# Supplementary Note: Mutations in a Nanobody Against a Schlafen AlbA-2 Domain Protein

The target is a Schlafen AlbA-2 domain-containing protein from the bacterium Algoriphagus; the sequence shown may be one domain of it. The binder is a nanobody, an antibody fragment that makes contact mainly through three loops, CDR1, CDR2 and CDR3. Both chains are numbered sequentially from their first residue.

Target sequence: MYSEKIIQEFVNKLIKEKEGKCLDFKQKITSKSKIAKTISALANTEGGYLVIGISDQKKIIGIDPDEEAFMIESANEEYCTPKASIYMEEVKFLDKVESENPVLIEKTILLVKIEKSILEKIYCKQPNGELKAFHRVNDKTLAY

Starting binder sequence: EVQLVESGGGLVQAGGSLRLSCVASGITGNSILMAWYRQPPGNERDWVATIFANLKFYADSVKGRFTVSRDNAKNTLYLQMNSLEPEDTATYYCWDFSNSIWGQGTLVTVSS

Here is the predicted structure of the unmutated complex.
């Protein structure tokens, strides 16, 4: 089976894509409340995807998929109401690390699919207890 | 249980077109990354195209002639094949990366 070659080509093309209304890159999830706003915005606009493990400079950093998935699930559970419909998939691949002695290092990224919410907006809990809904405008997450 | 069923194959003259379908059944809402592969007679399976969201990726040999697309409402993955060449003769399979499953394949034969 040629899945490793195909995964490598997919990742190589993915890092060349720009963020937009339906696609967002994150290096790592560091704030449940912040990522919940992104979840809300994607769900409230057209649905979309998060790719976790890729830096702003489009470098493949890699992540612990269980740790990042827990952060996404927790953000959805704790901050989104109603909860968004989310699916996740790990993608493991060999990344070439350029150096005096080039090596291949196994890295993992996490693909997160957030479905469009059709019946109602997804709101995020704010520090003051209020609920705000968010939407995507190009590559930005903005409150309504 | 997720199952994939390809259809739309057949015999076509060189220069012709075919549209393949891959209908998924079961829990398909979690299908994030899907692909088309093909297996020429007597050869191994080769990658053809991959779709992720609205991002589409193609093998060099089919770029510009084939288009992958997806209808989430029908749980269906499509491969539009134009300007077919005899070298495109193969059994075509769809692959769901999320569930690690293959379809049973649909045969495409392109005659000179």
């Amino acid at each position: 089976m040629y899945s490793e070659k195909i995964i490598q080509e997919f990742v190589n093309k993915l890092i060349k894509e720009k963020e937009g209304k339906c696609l967002d890159f994150k290096q790592k999830i560091t704030s449940k409340s912040k990522i919940a706003k992104t979840i809300s915005a994607l769900a409230n606009t057209e649905g979309g995807y998060l790719v976790i493990g890729i830096s702003d400079q489009k470098k493949i950093i890699g992540i612990d998929p269980d740790e990042e998935a827990f952060m996404i699930e927790s953000a959805n559970e704790e901050y989104c109401t109603p909860k968004a419909s989310i699916y996740m998939e790990e993608v493991k691949f060999l990344d070439k690390v350029e150096s005096e002695n080039p090596v291949l290092i196994e890295k993992t990224i996490l693909l997160v699919k957030i479905e469009k919410s059709i019946l109602e907006k997804i709101y995020c809990k704010q520090p003051n207890g209020e609920l705000k809904a968010f939407h995507r405008v190009n590559d930005k997450t903005l409150a309504y | 249980e997720v199952q994939l069923v390809e259809s739309g194959g057949g015999l076509v003259q060189a220069g012709g077109s075919l549209r393949l379908s891959c209908v998924a059944s079961g829990i398909t809402g979690n299908s994030i990354l899907m692909a088309w592969y093909r297996q020429p007679p007597g050869n191994e399976r080769d990658w053809v195209a991959t779709i992720f969201a609205n991002l589409k990726f193609y093998a060099d040999s089919v770029k510009g002639r084939f288009t992958v697309s997806r209808d989430n409402a029908k749980n269906t993955l499509y491969l539009q094949m134009n300007s077919l060449e005899p070298e495109d003769t193969a059994t075509y399979y769809c692959w769901d990366f999320s569930n690690s499953i293959w379809g049973q394949g649909t045969l495409v034969t392109v005659s000179s």

The site on the target combines a helix with neighboring strands. Ile6, Ile7, Phe10 and Leu14 of the helix, with Tyr49, Val51, Tyr87 and Leu111 of the strands, offer a largely hydrophobic surface. Charged residues lie among them: Glu9, Lys13, Glu89, Glu90 and Lys113, with Glu17 in a nearby loop.

In the starting design, the binder's Phe52 sat over the hydrophobic patch and Ile32 lay against the strands. Tyr37 and Trp47, from the framework, reached the helix. Structures and changes in binding alike were computed, never measured in an experiment. Each mutant was compared with the best design so far, and its mutations were carried forward only if it ranked better.

## CDR1 and CDR2 over the hydrophobic patch

The first mutant combined I32F + L55R + F57D. Ile32 had touched the target's Tyr49, Tyr87, Met88, Glu89, Leu111 and Lys113; Leu55 had touched Glu17, and Phe57 had touched Phe10 and Lys13. The new arginine and aspartate each carried a charge opposite to that of a target residue nearby. The mutant ranked far worse, and the starting design was kept. No reliable placement on the target was predicted, so there were no new contacts to read. Loss of hydrophobic contact at Phe10 may have contributed, but the three mutations were not separated.

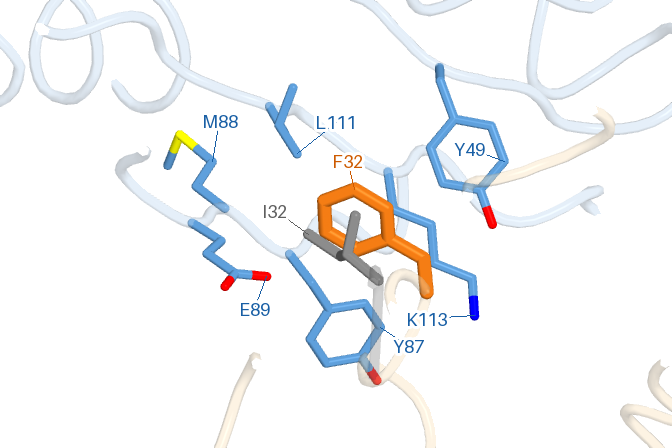
Close-up of I32F near the target's Tyr49, Tyr87, Glu89, Leu111 and Lys113, with the old side chain in gray, the new one in orange and the target's residues in blue. In every panel, a dashed line is a polar contact in that particular model; the text follows the consensus of the predictions, so the two can differ.

The next mutant, N30I + F52Y + F57N, changed Asn30, which had rested on the target's Tyr87, along with two phenylalanines. Phe52 had covered Phe10, Leu14, Tyr49, Val51 and Leu111, while Phe57 had met Phe10 and Lys13. The predicted effect was strongly negative, and nothing was carried forward. The model again gave no trustworthy bound arrangement. One possible reason is that tyrosine and asparagine brought polar groups to a mainly hydrophobic area.

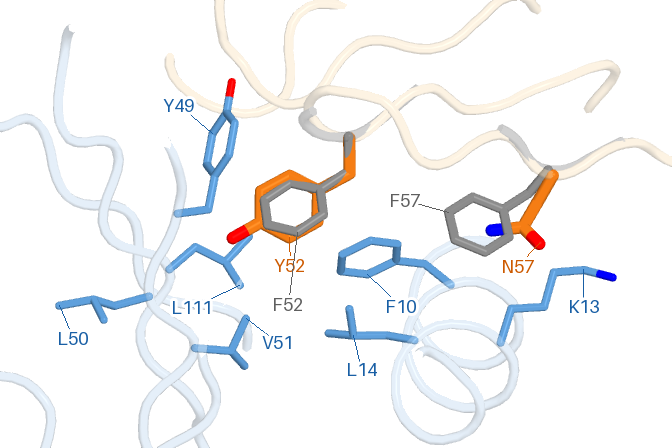
Close-up of F52Y and F57N, laid onto the earlier design's pose, near the target's Phe10, Lys13, Leu14, Tyr49 and Leu111.

F52I was then tested alone. It kept the position hydrophobic but replaced the aromatic ring that had covered Phe10, Leu14, Tyr49, Val51 and Leu111. Computed binding went down sharply, and Phe52 stayed in the best design so far. The bound pose could not be predicted with confidence. Isoleucine is smaller than phenylalanine and has no ring, so it probably covered less of this broad patch.

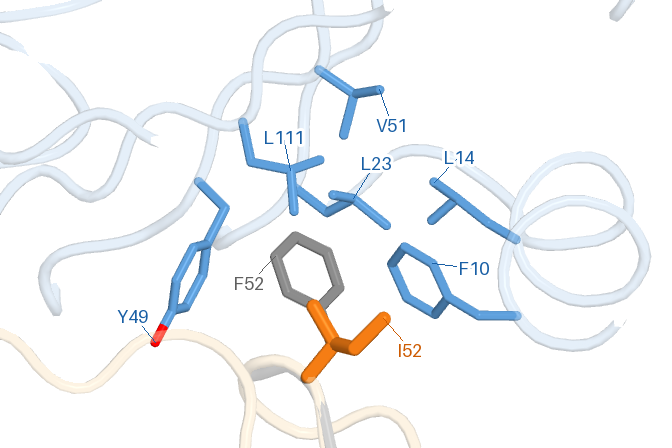
Close-up of F52I, laid onto the earlier design's pose, near the target's Phe10, Leu14, Tyr49, Val51 and Leu111.

## All three loops together

L33N + F52I + F97H altered each CDR. Leu33 had touched the target's Phe10, Phe52 had covered the central patch, and Phe97 had lain against Ile7 and Glu89. This mutant ranked far worse and was set aside. Its placement was too uncertain to show what the new residues did. F52I had already brought a large predicted loss by itself, so the result says little about Asn33 or His97.

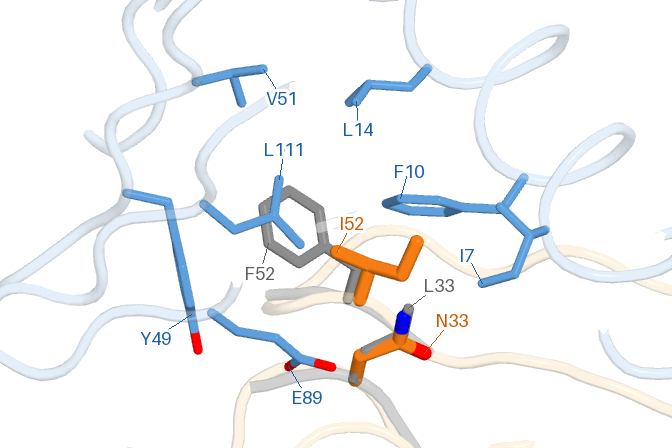
Close-up of F52I and L33N, laid onto the earlier design's pose, near the target's Phe10, Leu14, Tyr49, Glu89 and Leu111.

In G29N + L55Y + F97K, the first position had made a hydrogen bond from its backbone to the target's Lys113. Leu55 had touched Glu17, and Phe97 had touched Ile7 and Glu89. Lysine at 97 would bring a positive charge toward negative Glu89. Even so, there was a large predicted loss, and the best design so far did not change. No dependable interface emerged, and the earlier contacts do not explain which mutation was responsible.

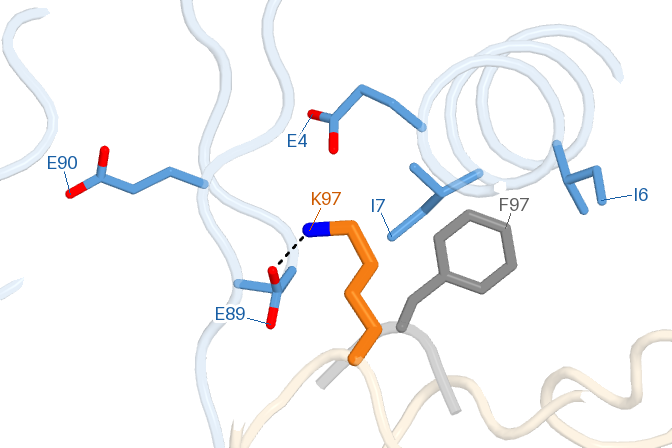
Close-up of F97K near the target's Ile6, Ile7, Glu89 and Glu90.

G29V + A53Y + Y58R came next. Gly29 had the backbone hydrogen bond to the target's Lys113, Ala53 touched Tyr49, and Tyr58 had no steady contact with the target. The mutant fell far below the best design so far, which was retained. Its bound position was not predicted reliably. Tyrosine is much larger than alanine and may have crowded the surface around Tyr49, though the other two changes could also have mattered.

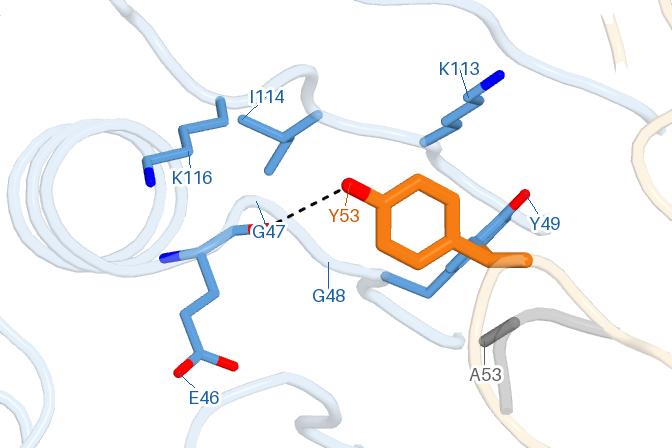
Close-up of A53Y near the target's Gly48, Tyr49, Lys113 and Ile114.

## CDR2 and its neighbors

F52L + F57R + Y58A replaced three aromatic residues. Phe52 had covered the central patch, Phe57 had met the target's Phe10 and Lys13, and Tyr58 had made no steady contact. Computed binding dropped by a large margin, so none of the three was kept. The model did not settle on a credible pose. Arginine near Lys13 would set two positive charges close together, a plausible but unisolated cause.

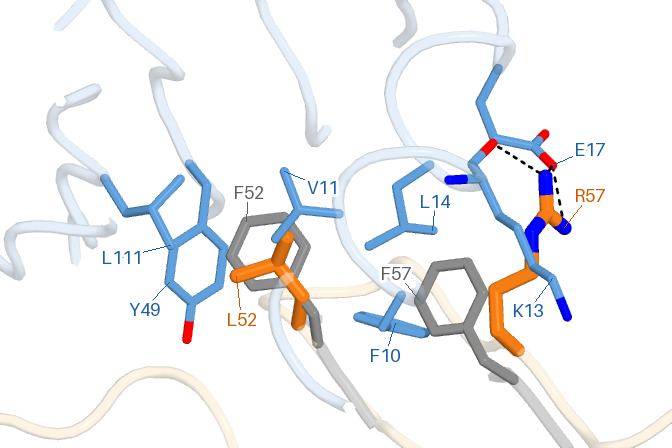
Close-up of F52L and F57R near the target's Phe10, Lys13, Leu14, Glu17, Tyr49 and Leu111.

F52Y + A53V + S98T made more conservative substitutions. Phe52 had its broad hydrophobic contact, Ala53 touched Tyr49, and Ser98 hydrogen-bonded to the target's Glu89 through both backbone and side chain. The predicted effect was strongly negative, leaving the best design so far in place. Once more, no firm set of contacts was available. Tyrosine's added hydroxyl may have suited the hydrophobic patch poorly, but the mutant does not isolate it.

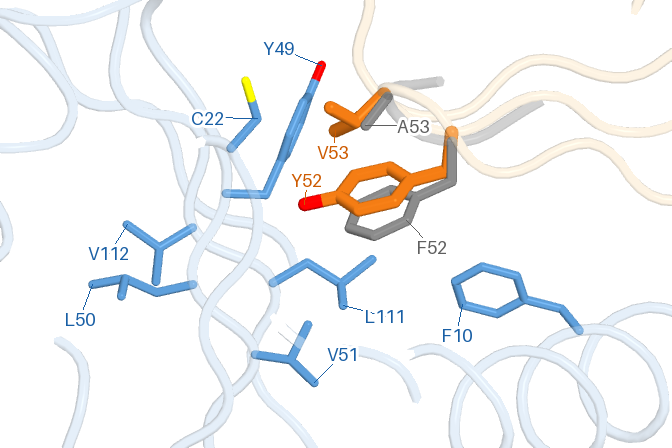
Close-up of F52Y and A53V, laid onto the earlier design's pose, near the target's Phe10, Tyr49, Val51 and Leu111.

N30L + S31H + F52L joined two CDR1 changes to one in CDR2. Asn30 had rested on the target's Tyr87, Ser31 had come only marginally near Lys113, and Phe52 had covered the patch. The result was a large predicted loss, and all three mutations were dropped. The target-bound arrangement remained unclear. Leucine's smaller, non-aromatic side chain at 52 offers one likely reason.

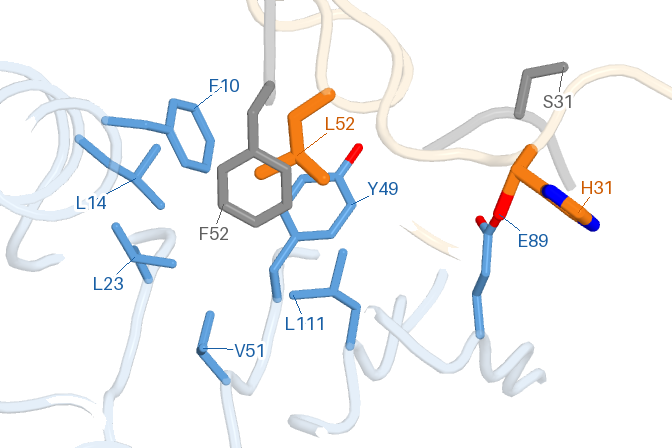
Close-up of F52L and S31H near the target's Phe10, Leu14, Tyr49, Glu89 and Leu111.

## CDR3 at the glutamate strand

F97N changed a single residue. Phe97 had lain against the target's Ile7 and Glu89, and asparagine would exchange that aromatic bulk for a smaller, polar side chain. The mutant ranked far better and became the best design so far, with Asn97 carried forward. Asn97 was predicted to hydrogen-bond to Glu89 and to the backbone of Glu90. Elsewhere, Ile32 gained a backbone hydrogen bond to Glu89, Leu33 reached Leu111, and Trp47 reached Phe10, while Ser98 lost its side-chain hydrogen bond to Glu89. The likely reason is that asparagine's polar group suited this polar stretch better than a phenylalanine ring.

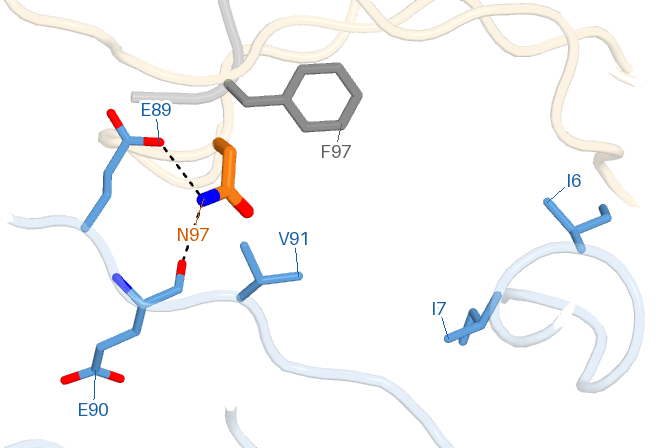
Close-up of F97N near the target's Ile6, Ile7, Glu89, Glu90 and Val91.

## Three loops around Tyr49 and Glu89

I32L + A53G + S98K was built on Asn97. Ile32 now touched the target's Tyr49, Met88, Glu89, Leu111 and Lys113 and held its backbone hydrogen bond to Glu89. Ala53 touched Tyr49, and Ser98 lay against Glu89. This mutant ranked better, a plain gain, and all three mutations were carried forward. Leu32 kept the backbone bond and its contacts with Glu89 and Lys113, but lost the others. Gly53 only grazed Tyr49, while Lys98 stayed beside Glu89. Asn54 gained a backbone hydrogen bond to Tyr49, and Leu55 now touched that residue; Asn30 lost Tyr87, and Phe52 lost Val51. Lysine's positive charge beside negative Glu89 may have helped, but the gain belongs to the trio.

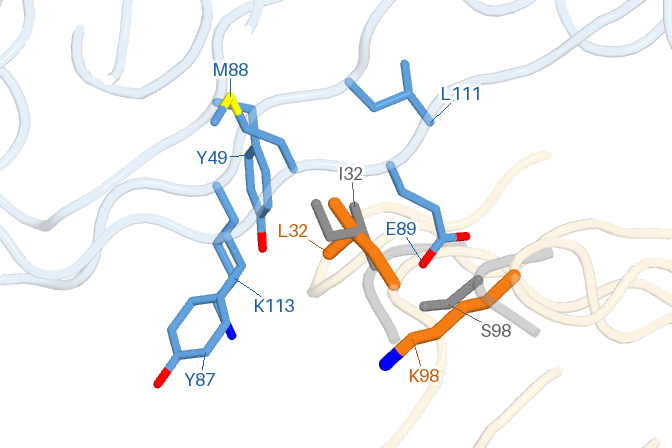
Close-up of I32L and S98K near the target's Tyr49, Tyr87, Glu89, Leu111 and Lys113.

## The edges of CDR1 and CDR2

N54D replaced a neutral residue whose backbone hydrogen-bonded to the target's Tyr49. The mutant ranked about level with the best design so far, which was kept. Asp54 retained the backbone bond, and its side chain added another to Tyr49. The contacts do not show why this extra bond brought no predicted gain.

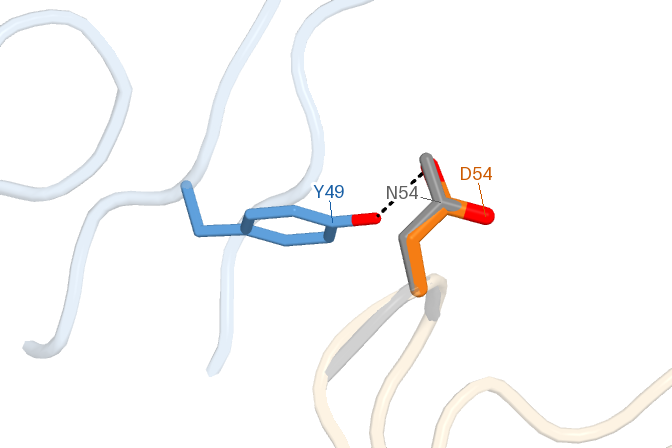
Close-up of N54D near the target's Tyr49.

N30D placed a negative charge in CDR1, where Asn30 no longer had a steady target contact. Computed binding was essentially unchanged, and Asn30 remained. Asp30 came only loosely near Glu89. With so little contact before or after, a small effect is unsurprising.

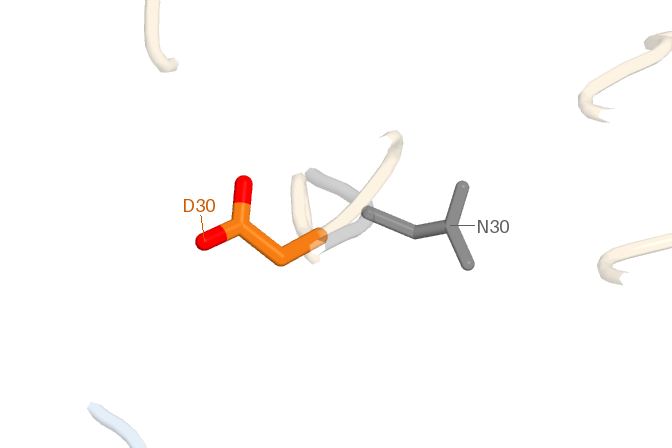
Close-up of N30D, with no target residue close enough to be drawn.

G29L + N54D + K56P changed two residues without steady target contacts, Gly29 and Lys56, together with Asn54 and its backbone bond to Tyr49. The predicted effect was neutral, so the mutations were not adopted. The backbone bond at 54 persisted, while Leu29 and Pro56 stayed free of steady contact. Leu32 gained contact with the target's Val112, and Phe52 regained Val51. These modest additions did not translate into a better rank.

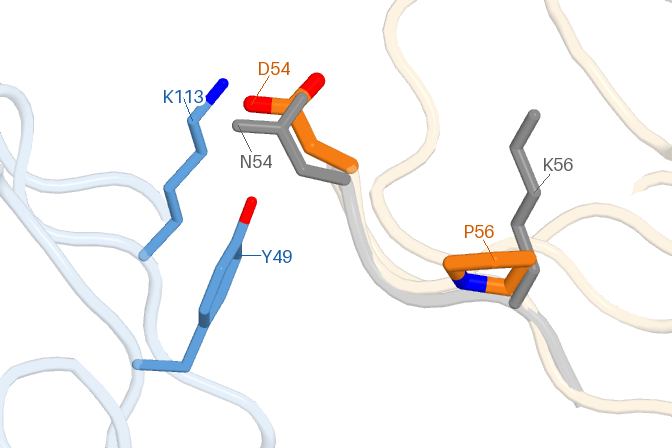
Close-up of N54D and K56P near the target's Tyr49 and Lys113.

K56P was also tried alone, replacing a lysine that had no steady contact with the target. No meaningful change in rank followed, and Lys56 was kept. Proline made no steady contact either, yet the same added contacts appeared, from Leu32 to Val112 and from Phe52 to Val51. They therefore did not require the changes at 29 or 54.

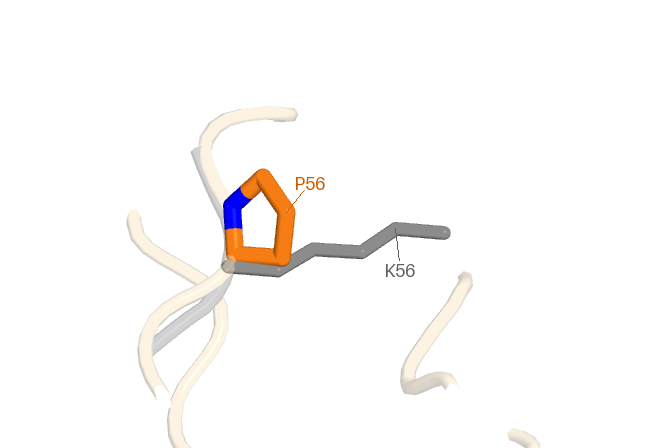
Close-up of K56P, with no target residue close enough to be drawn.

M34L exchanged one hydrophobic CDR1 residue for another at a position without steady target contact. It ranked on a par with the best design so far and was not carried forward. Leu34 gained no steady contact, in keeping with the flat result.

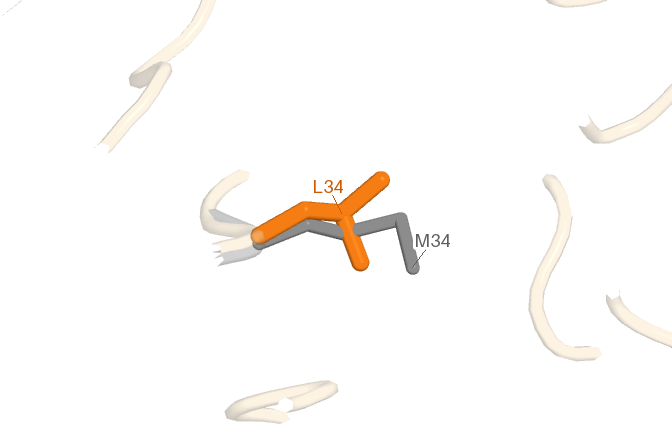
Close-up of M34L, with no target residue close enough to be drawn.

## CDR1 beside Glu89

T28I + L32P + K56P altered Leu32, whose backbone hydrogen-bonded to the target's Glu89 and whose side chain touched Glu89 and Lys113. Thr28 and Lys56 had no steady contacts. The mutant ranked far worse, and Leu32 was retained. Pro32 still touched Glu89 but lost the backbone bond and Lys113. New contacts arose from Asn30 to Tyr87, from Ser31 to Glu89 by a hydrogen bond, and from Glu44 to Tyr2. Proline's limited capacity for backbone hydrogen bonding is a likely cause, since K56P alone had been neutral, but T28I was never tested separately.

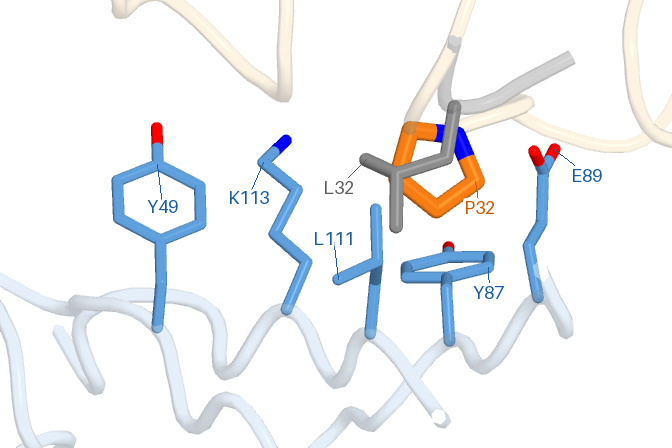
Close-up of L32P near the target's Tyr49, Tyr87, Glu89, Leu111 and Lys113.

S31G removed a small polar side chain that came only marginally near the target's Glu89. The predicted outcome was a tie, and Ser31 stayed. Gly31 approached Glu89 just as loosely, consistent with a side chain that contributed little.

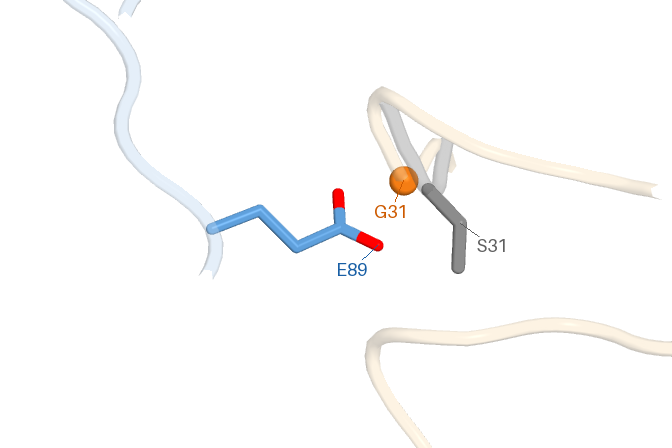
Close-up of S31G near the target's Glu89.

## The complete interface

The best design overall carried I32L + A53G + F97N + S98K relative to the start, and it ranked far better than the starting design.

Final binder sequence: EVQLVESGGGLVQAGGSLRLSCVASGITGNSLLMAWYRQPPGNERDWVATIFGNLKFYADSVKGRFTVSRDNAKNTLYLQMNSLEPEDTATYYCWDNKNSIWGQGTLVTVSS

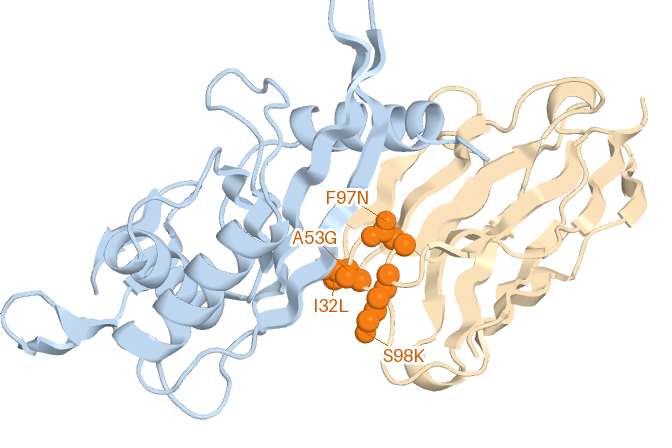
The whole final complex, with the target in pale blue, the binder in pale orange and the side chains that differ from the start shown as orange spheres.

For this target, the predictions favor a large aromatic residue at the center of CDR2. Phe52 covered Phe10, Leu14, Tyr49 and Leu111 in the final model. Isoleucine alone brought a large predicted loss, and mutants containing leucine or tyrosine there also did badly, though in company. Phe57 met Phe10, Lys13, Leu14 and Glu17; aspartate, asparagine and arginine at that position appeared only in poorly ranked combinations.

In CDR3, the clearest lesson is at 97, where a small polar side chain that can hydrogen-bond to Glu89 and the backbone of Glu90 was favored over phenylalanine. Histidine and lysine were not tested there alone. Lysine at 98 suits the negative charge of Glu89, but its own share of the gain is unknown.

In CDR1, the predictions favor a hydrophobic residue at 32 that keeps its backbone bond to Glu89, and they advise against proline. Leu33 supplied hydrophobic contact with Phe10 and Leu111. Tyr37 and Trp47 supported the helix side, but neither was varied. Changes at 34 and 56, and the tested changes N30D, S31G and N54D, made little predicted difference. The main things to avoid are shrinking the aromatic residue at 52 and giving up the polar contacts along Glu89 and Glu90.